# Designing a minibinder for a Kitasatospora lectin-domain protein

The starting design is a helical minibinder of 91 residues, set against a bulb-type lectin domain-containing protein from Kitasatospora. All structures here are models, and every effect on binding is a prediction drawn from them rather than a measurement.

Target sequence (possibly a single domain): MNRTTRRITQAVIAGSMAAVSLLTLAGSAAAGSTTELSRGEYLSPPSEVIKRDSSGHMAYSLQMQPDGNLVLYRWENGSRSHACWASGTYWAGDKVFATYQDDGNFVVYLRNGAPKWPAIWASNTVGGAGSNVSINSQGVLYVGLKPITGPC

Starting design: QKLSKEERLARLEKAFEKMSEEELKERIRRYLKGAAKGPDDEEGLFAADTEEEKQQQQQLLPAVLRLMLEGIAKRRGESISDFFKRFLKEQ

The two are predicted to dock like this:
């Protein structure tokens, strides 16, 4: 649970960024829809990262869903037409969030009341370059500079 | 001795098939409580001696959790979602 933005540093317990990344989640919630998710920011259901086409219409979205699944959708004619990729965490329920961490990893956590919330999906991009999670014009999901899907 | 991620997960899946449901539940419980140990297997596939190895092991943990959940749900003929809801009520 990110109850206090920006005051928790790299980790209370240094060294294990994956194990203590919950303590560093003092970042900002991305409200509703955003075109990029910066390091330290997170998506809570039903927030999303979006990509609009050159006409300004919704083309793709990465949605943190209330079922716990993180899903990349293609949009056509104002509605979602295809699910191109998913984290597969549809079992987890709505007490989840996806965060782009200072260490470069993009992680879905389950807020289950434990002192350290368990990671239930990760992009495995620790140490990666770049400054945001975004979707390109072909619907490829990027974590920093690393593509983690094919075209959507 | 360096197995790919896919080979490590496949061997773990086999090891989980040999475990009782109660053993799998206990491993899931430990994971969800934030126990520091990664999942062990009988072959020591996740032993980590270096910082690089420890980092690699940590990155596999969400996939290992998924395998444990799938293993129990499959045995019971139920969805992971239904198992997990029941599992949480039992805690």

On binder helix 2, Tyr31 and Leu32 rest against the target's Pro118. Helix 3 brings Gln59 to target Asn124, Pro62 and Leu65 to the stretch from Ala119 to Trp121, and Arg66 to the backbone of Gly88. Leu69 of that helix joins Ile80, Ser81 and Phe84 of helix 4 around the target's Trp91.

Each candidate is made from the running best, initially this design, and compared with it. Changes are always in the binder.

## Candidate 1

The changes are Leu32 to Phe, Lys33 to Met and Ser81 to Ile. Leu32 lies against target Pro118 and makes a backbone hydrogen bond to Asn112, Lys33 grazes target Ala114 and Pro115, and Ser81 meets target Trp91.

The calculation strongly disfavors the set and cannot place the binder reliably. Larger side chains at 32 and 81 may crowd the interface, but their effects cannot be separated.

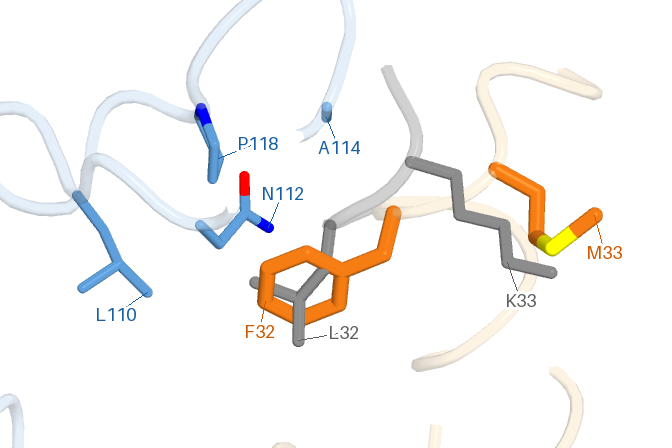
Leu32 to Phe and Lys33 to Met, overlaid on the earlier pose near target Leu110, Asn112, Ala114 and Pro118, with old side chains gray, new ones orange and target residues blue. Throughout, dashed lines are the polar contacts of just the one model drawn; the text goes by what most predictions agree on, which may be fewer bonds.

## Candidate 2

Helix 3 takes Pro62 to Asp, Leu65 to Ile and Leu69 to Phe. On the target, Pro62 covers Ala119, Ile120 and Trp121, Leu65 touches Ile120, and Leu69 touches Trp91.

This is expected to hurt badly, and no dependable pose emerges. Burying Asp against a nonpolar patch is one plausible cost, though either reshaped leucine could contribute.

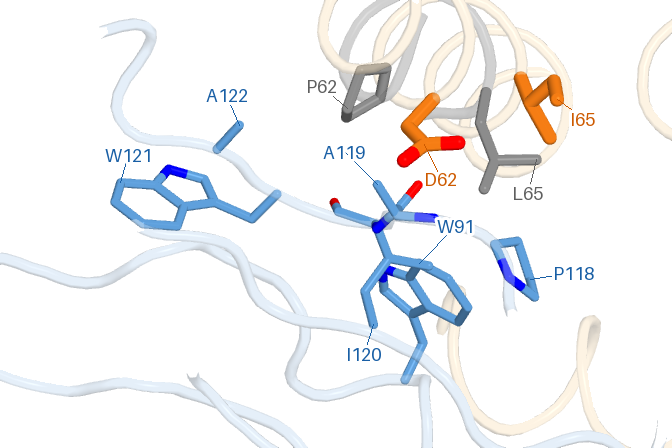
Pro62 to Asp and Leu65 to Ile, overlaid on the earlier pose near target Trp91, Ala119, Ile120 and Trp121.

## Candidate 3

Leu32 to Lys alters only the helix 2 residue beside target Pro118 and Asn112.

It is strongly disfavored by the calculation, with the binder's placement uncertain. Lys could still make a backbone hydrogen bond, so the likelier loss is leucine's nonpolar fit against the proline ring.

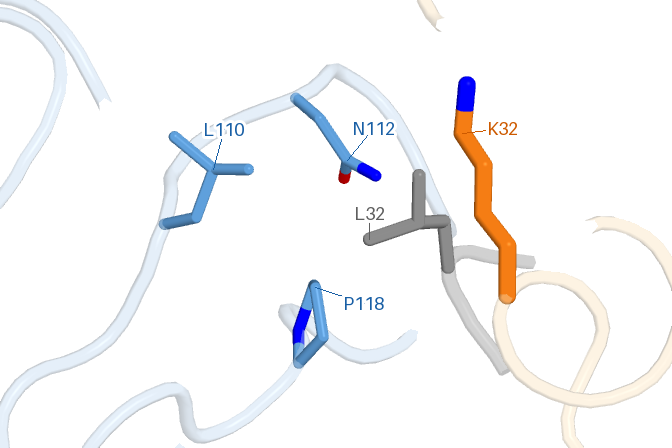
Leu32 to Lys, overlaid on the earlier pose near target Leu110, Asn112 and Pro118.

## Candidate 4

Gln55 to Trp comes with Gln59 to Leu on helix 3. Gln55 brushes the target's Val126, and Gln59 sits against its Asn124.

The pair is expected to hurt greatly, leaving no trustworthy arrangement. This target loop offers polar groups that hydrophobic replacements may satisfy poorly, and Trp may also be too large.

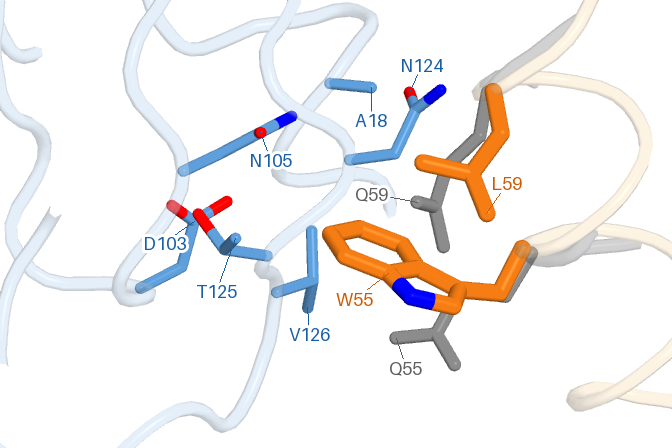
Gln59 to Leu and Gln55 to Trp, overlaid on the earlier pose near target Asn105, Asn124, Thr125 and Val126.

## Candidate 5

Here the changes are Leu32 to Val, Gln59 to Met and Leu65 to Ile. The original side chains meet target Pro118, Asn124 and Ile120, respectively.

The calculation disfavors this by a wide margin and finds no settled pose. Val and Ile stay nonpolar but branch close to the backbone, which may spoil packing or helix stability, while Met gives up an amide. Any of these could be responsible.

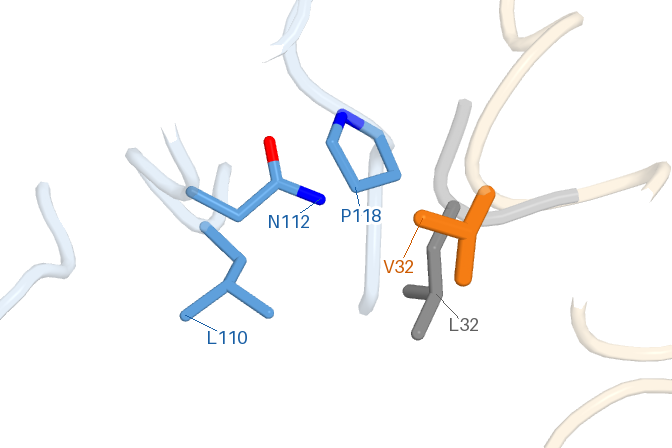
Leu32 to Val, overlaid on the earlier pose near target Leu110, Asn112 and Pro118.

## Candidate 6

Lys5 to Leu on helix 1 accompanies Arg66 to Gln on helix 3. Lys5 skims target Asn124, and Arg66 hydrogen-bonds to the backbone of target Gly88.

The combination is expected to hurt, and the docking is uncertain. The shorter Gln may miss Gly88, but that need not explain the result, since Lys5 changes too.

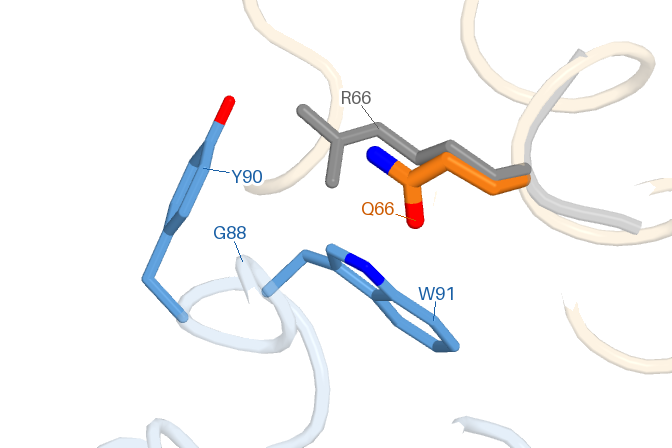
Arg66 to Gln, overlaid on the earlier pose near target Gly88, Tyr90 and Trp91.

## Candidate 7

Phe84 to Val replaces a helix 4 ring that leans on the target's Trp91 and Leu110.

The change is disfavored by the calculation, which yields no reliable complex. Val is probably too short to fill the aromatic ring's space beside Trp91.

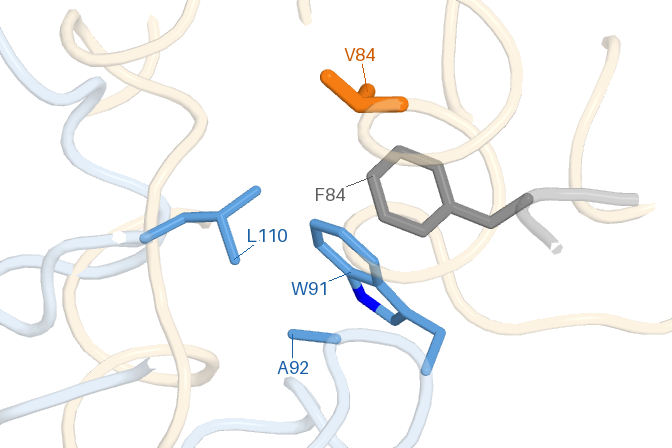
Phe84 to Val, overlaid on the earlier pose near target Trp91, Ala92 and Leu110.

## Candidate 8

Ile80 to Asp and Ser81 to Phe alter helix 4 neighbors that both contact target Trp91.

Together they are expected to hurt severely, and the binder has no clear placement. Asp puts charge where a hydrocarbon met the indole ring, and Phe may overfill serine's space; either could be the cause.

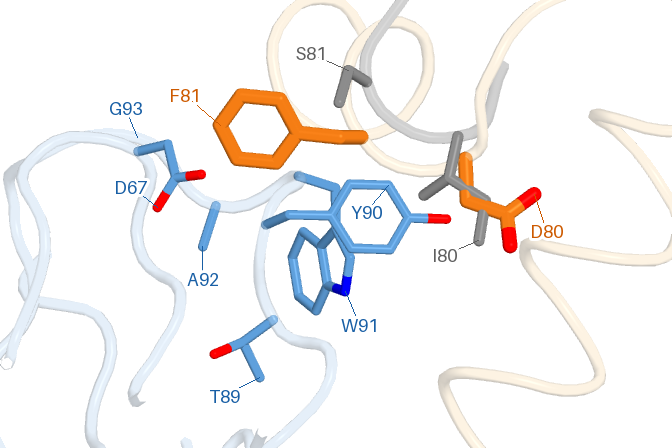
Ser81 to Phe and Ile80 to Asp, overlaid on the earlier pose near target Thr89, Tyr90 and Trp91.

## Candidate 9

Leu32 to Gln puts a neutral amide in place of the leucine against target Pro118.

The calculation strongly disfavors it, giving no convincing pose. With Lys and Gln each poorly tolerated alone, the trouble seems to be the loss of a well-fitting nonpolar group, with or without added charge.

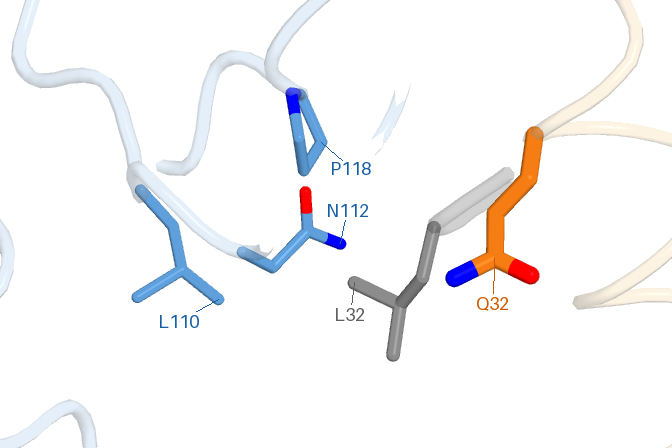
Leu32 to Gln, overlaid on the earlier pose near target Leu110, Asn112 and Pro118.

## Candidate 10

The single change is Tyr31 to Lys. The tyrosine lies against target Pro118 and hydrogen-bonds to the backbone of Ala119.

This is expected to hurt a great deal, and the model cannot position the binder with confidence. Tyrosine probably suits the spot by offering both a flat face for the proline and a hydroxyl for the backbone, a pairing flexible Lys cannot reproduce.

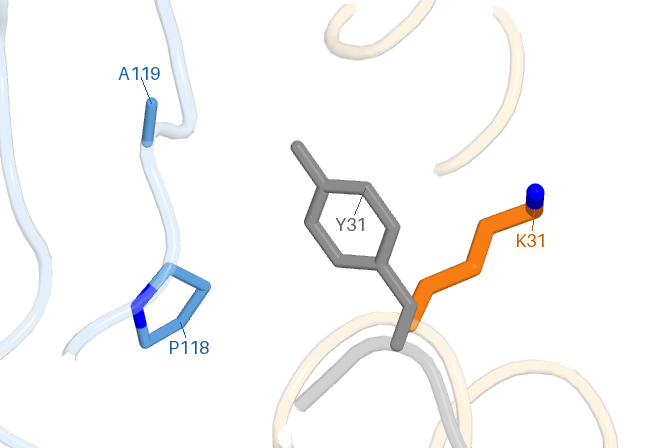
Tyr31 to Lys, with target Pro118 and Ala119.

## Candidate 11

Ala35 to Glu is paired with Ser81 to Ala. Ala35 is in a binder loop without steady target contact, while Ser81 touches target Trp91.

The pair is favored by the calculation and becomes the running best. The binder settles differently, with Ala81 meeting both Tyr90 and Trp91 of the target and Glu35 making no lasting contact. A small methyl group plausibly suits these rings, consistent with the poor showing of candidates carrying Ile or Phe here, although Glu35 may contribute indirectly.

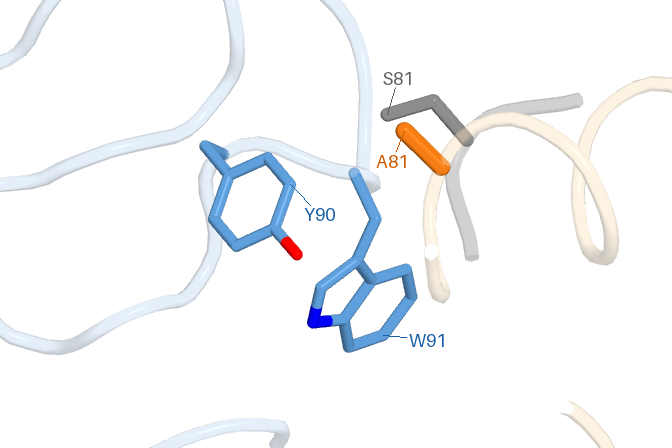
Ser81 to Ala, with target Tyr90 and Trp91.

## Candidate 12

The changes are Lys33 to Tyr, Pro62 to Phe and Ile80 to Trp. On the target, Lys33 lightly touches Ala114 and Pro115, Pro62 fits against Ala119, Ile120 and Trp121, and Ile80 meets Trp91.

The set is expected to hurt heavily, with no credible pose. Large rings may not fit where compact side chains already reach the target, but no single change is isolated.

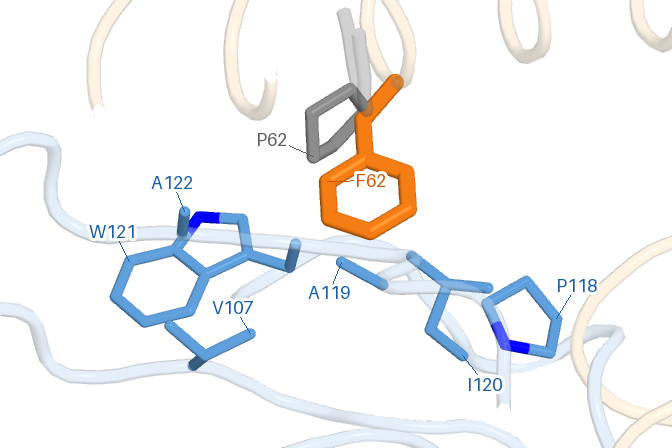
Pro62 to Phe, overlaid on the earlier pose near target Ala119, Ile120 and Trp121.

## Candidate 13

Helix 2 receives Glu23 to Gln and Tyr31 to Trp. Glu23 has no persistent target contact, whereas Tyr31 engages target Pro118 and the Ala119 backbone.

The calculation strongly disfavors the pair and leaves the placement unresolved. Trp31 is the likelier cause, being aromatic but larger and without the hydroxyl, though an effect of Gln23 cannot be excluded.

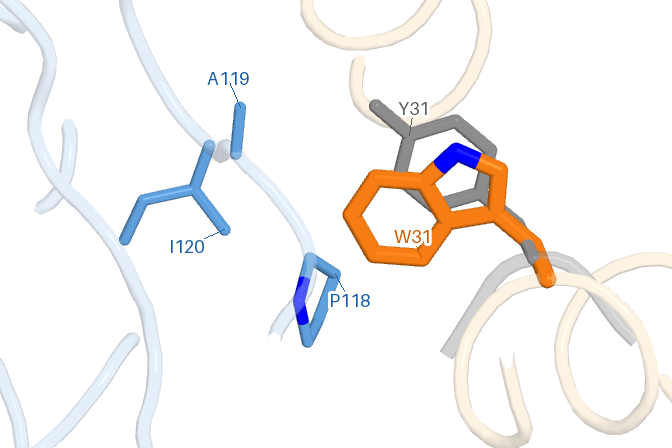
Tyr31 to Trp, with target Pro118, Ala119 and Ile120.

## Candidate 14

Tyr31 to Asp is combined with Leu69 to Met. Tyr31 contacts target Pro118 and Ala119, and Leu69 rests on target Trp91.

These changes are expected to hurt. Met69 keeps the Trp91 contact, but Asp31 only grazes Pro118 and lacks the bond to Ala119. The binder moves, and contacts present in the running best disappear: Gln55 and Gln59 leave target Val126, and Leu65 leaves target Ile120. This suggests that the tyrosine helps seat helix 3 as well, though Met69 could play a part.

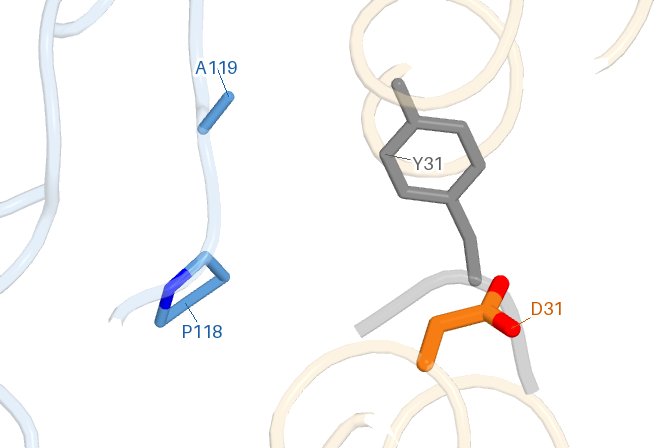
Tyr31 to Asp, with target Pro118 and Ala119.

## Candidate 15

Gly38 to Pro alters a binder loop residue that has no steady contact with the target.

The calculation favors it, and Pro38 joins Glu35 and Ala81 in the running best. The binder's position adjusts, yet Pro38 gains no lasting contact, so contacts do not explain the result. Proline may stiffen the loop and help organize the neighboring helices.

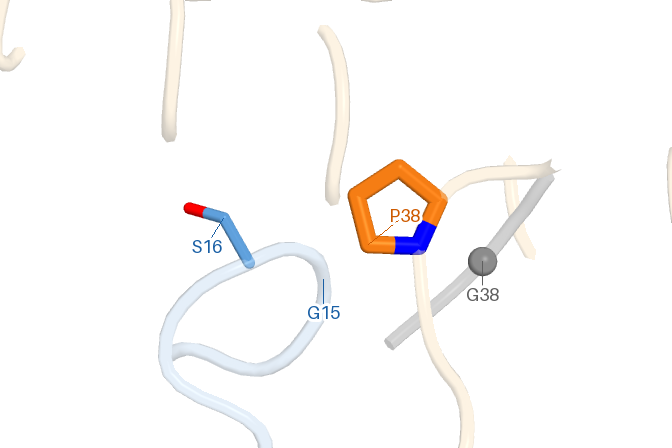
Gly38 to Pro, with the earlier binder overlaid on the new pose and target Gly15 and Ser16 drawn.

## Candidate 16

Arg66 to His replaces the helix 3 residue that hydrogen-bonds to the backbone of target Gly88.

The calculation is essentially indifferent, so the running best keeps Arg. His66 makes no steady target contact, and the binder sits somewhat differently. The Gly88 bond therefore looks dispensable here, and its loss alone is a doubtful explanation for candidate 6.

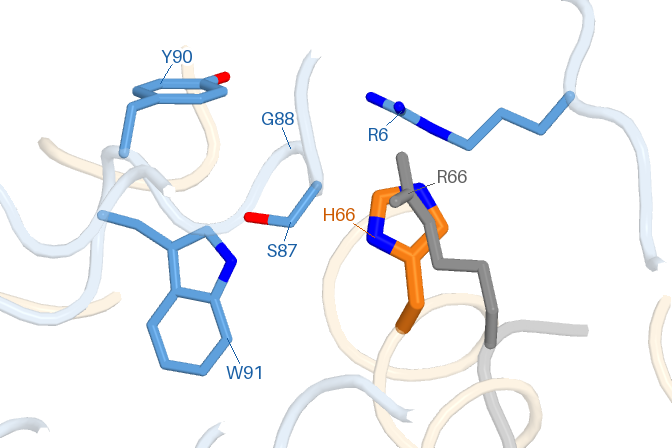
Arg66 to His, with target Ser87, Gly88, Tyr90 and Trp91.

## Candidate 17

The changes are Lys5 to Gln, Lys33 to Arg and Leu60 to Glu. In the running best, neither Lys5 nor Leu60 on helix 3 holds a target contact, and Lys33 just reaches target Ala114.

The set is expected to help, and all of it enters the running best. With the binder repositioned, Gln5 brushes target Asn124, Arg33 skims target Ala114, Pro115 and Lys116, and Glu60 forms no lasting contact. These light touches explain little. A more polar surface at 60 might benefit the binder itself, but the credit cannot be divided.

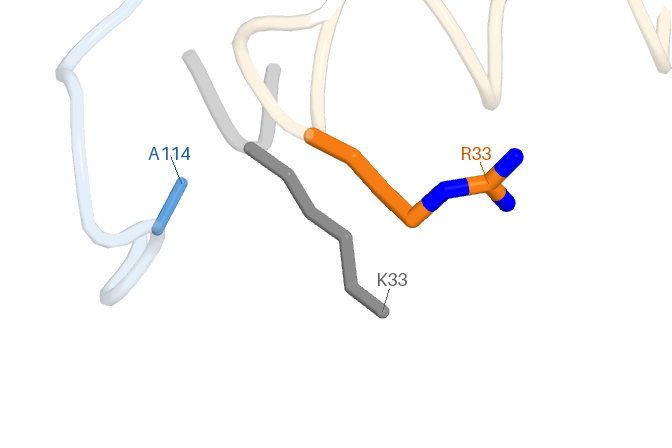
Lys33 to Arg, with target Ala114.

## Candidate 18

Tyr31 to Trp comes with Gln59 to Glu and Pro62 to Ala. Tyr31 engages target Pro118 and Ala119, and Pro62 covers target Ala119, Ile120 and Trp121. Gln59 now lies against target Asn124 and Val126 and hydrogen-bonds to the backbone of Thr125 and Val126.

This is strongly disfavored by the calculation, with no reliable docking. Glu cannot donate hydrogen bonds as the amide can, Ala offers less surface than Pro, and Trp31 appeared in another poor candidate. Each may contribute.

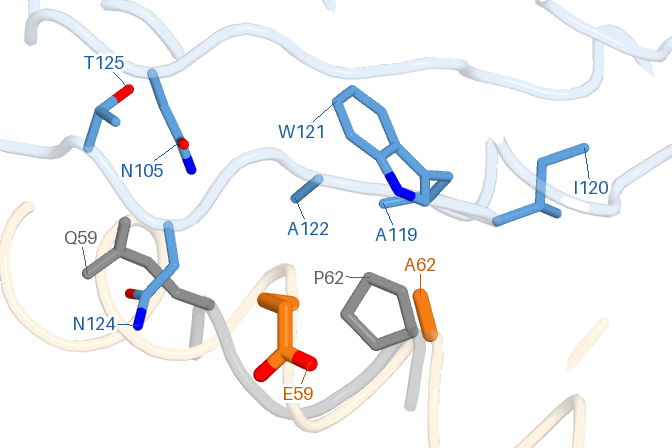
Gln59 to Glu and Pro62 to Ala, with target Ala119, Ile120, Trp121, Asn124 and Thr125.

## The best design and what the target wants

Candidate 17 is the best overall, strongly favored by the calculation over the start, and its interface is predicted with confidence. It carries Lys5 to Gln, Lys33 to Arg, Ala35 to Glu, Gly38 to Pro, Leu60 to Glu and Ser81 to Ala.

Final design: QKLSQEERLARLEKAFEKMSEEELKERIRRYLRGEAKPPDDEEGLFAADTEEEKQQQQQELPAVLRLMLEGIAKRRGESIADFFKRFLKEQ

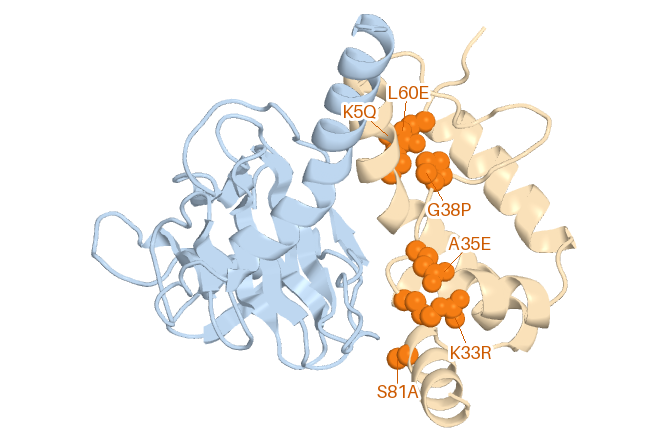
The whole final complex, with the target pale blue, the binder pale orange and side chains that differ from the start as orange spheres.

At target Pro118, the predictions favor Tyr31 and Leu32, which also hydrogen-bond to target Ala119 and Asn112, respectively. Single changes support keeping the ring at 31 and the nonpolar side chain at 32.

Around target Trp91, they favor a nonpolar cluster of Leu65, Leu69, Ile80 and Phe84, with a small Ala81 that also reaches target Tyr90. Of these, only Phe84 is tested alone. Combined changes further point to compact Pro62 against target Ala119, Ile120 and Trp121, and to glutamines at 55 and 59 beside target Val126, where Gln59 bonds to the backbone.

The predictions argue against charge on the nonpolar patches, extra bulk at 31, 62, 80 or 81, and shrinking Phe84. Arg66 appears replaceable, at least by His. The favored route is to preserve the central contacts and adjust the edges and loops, as with Pro38.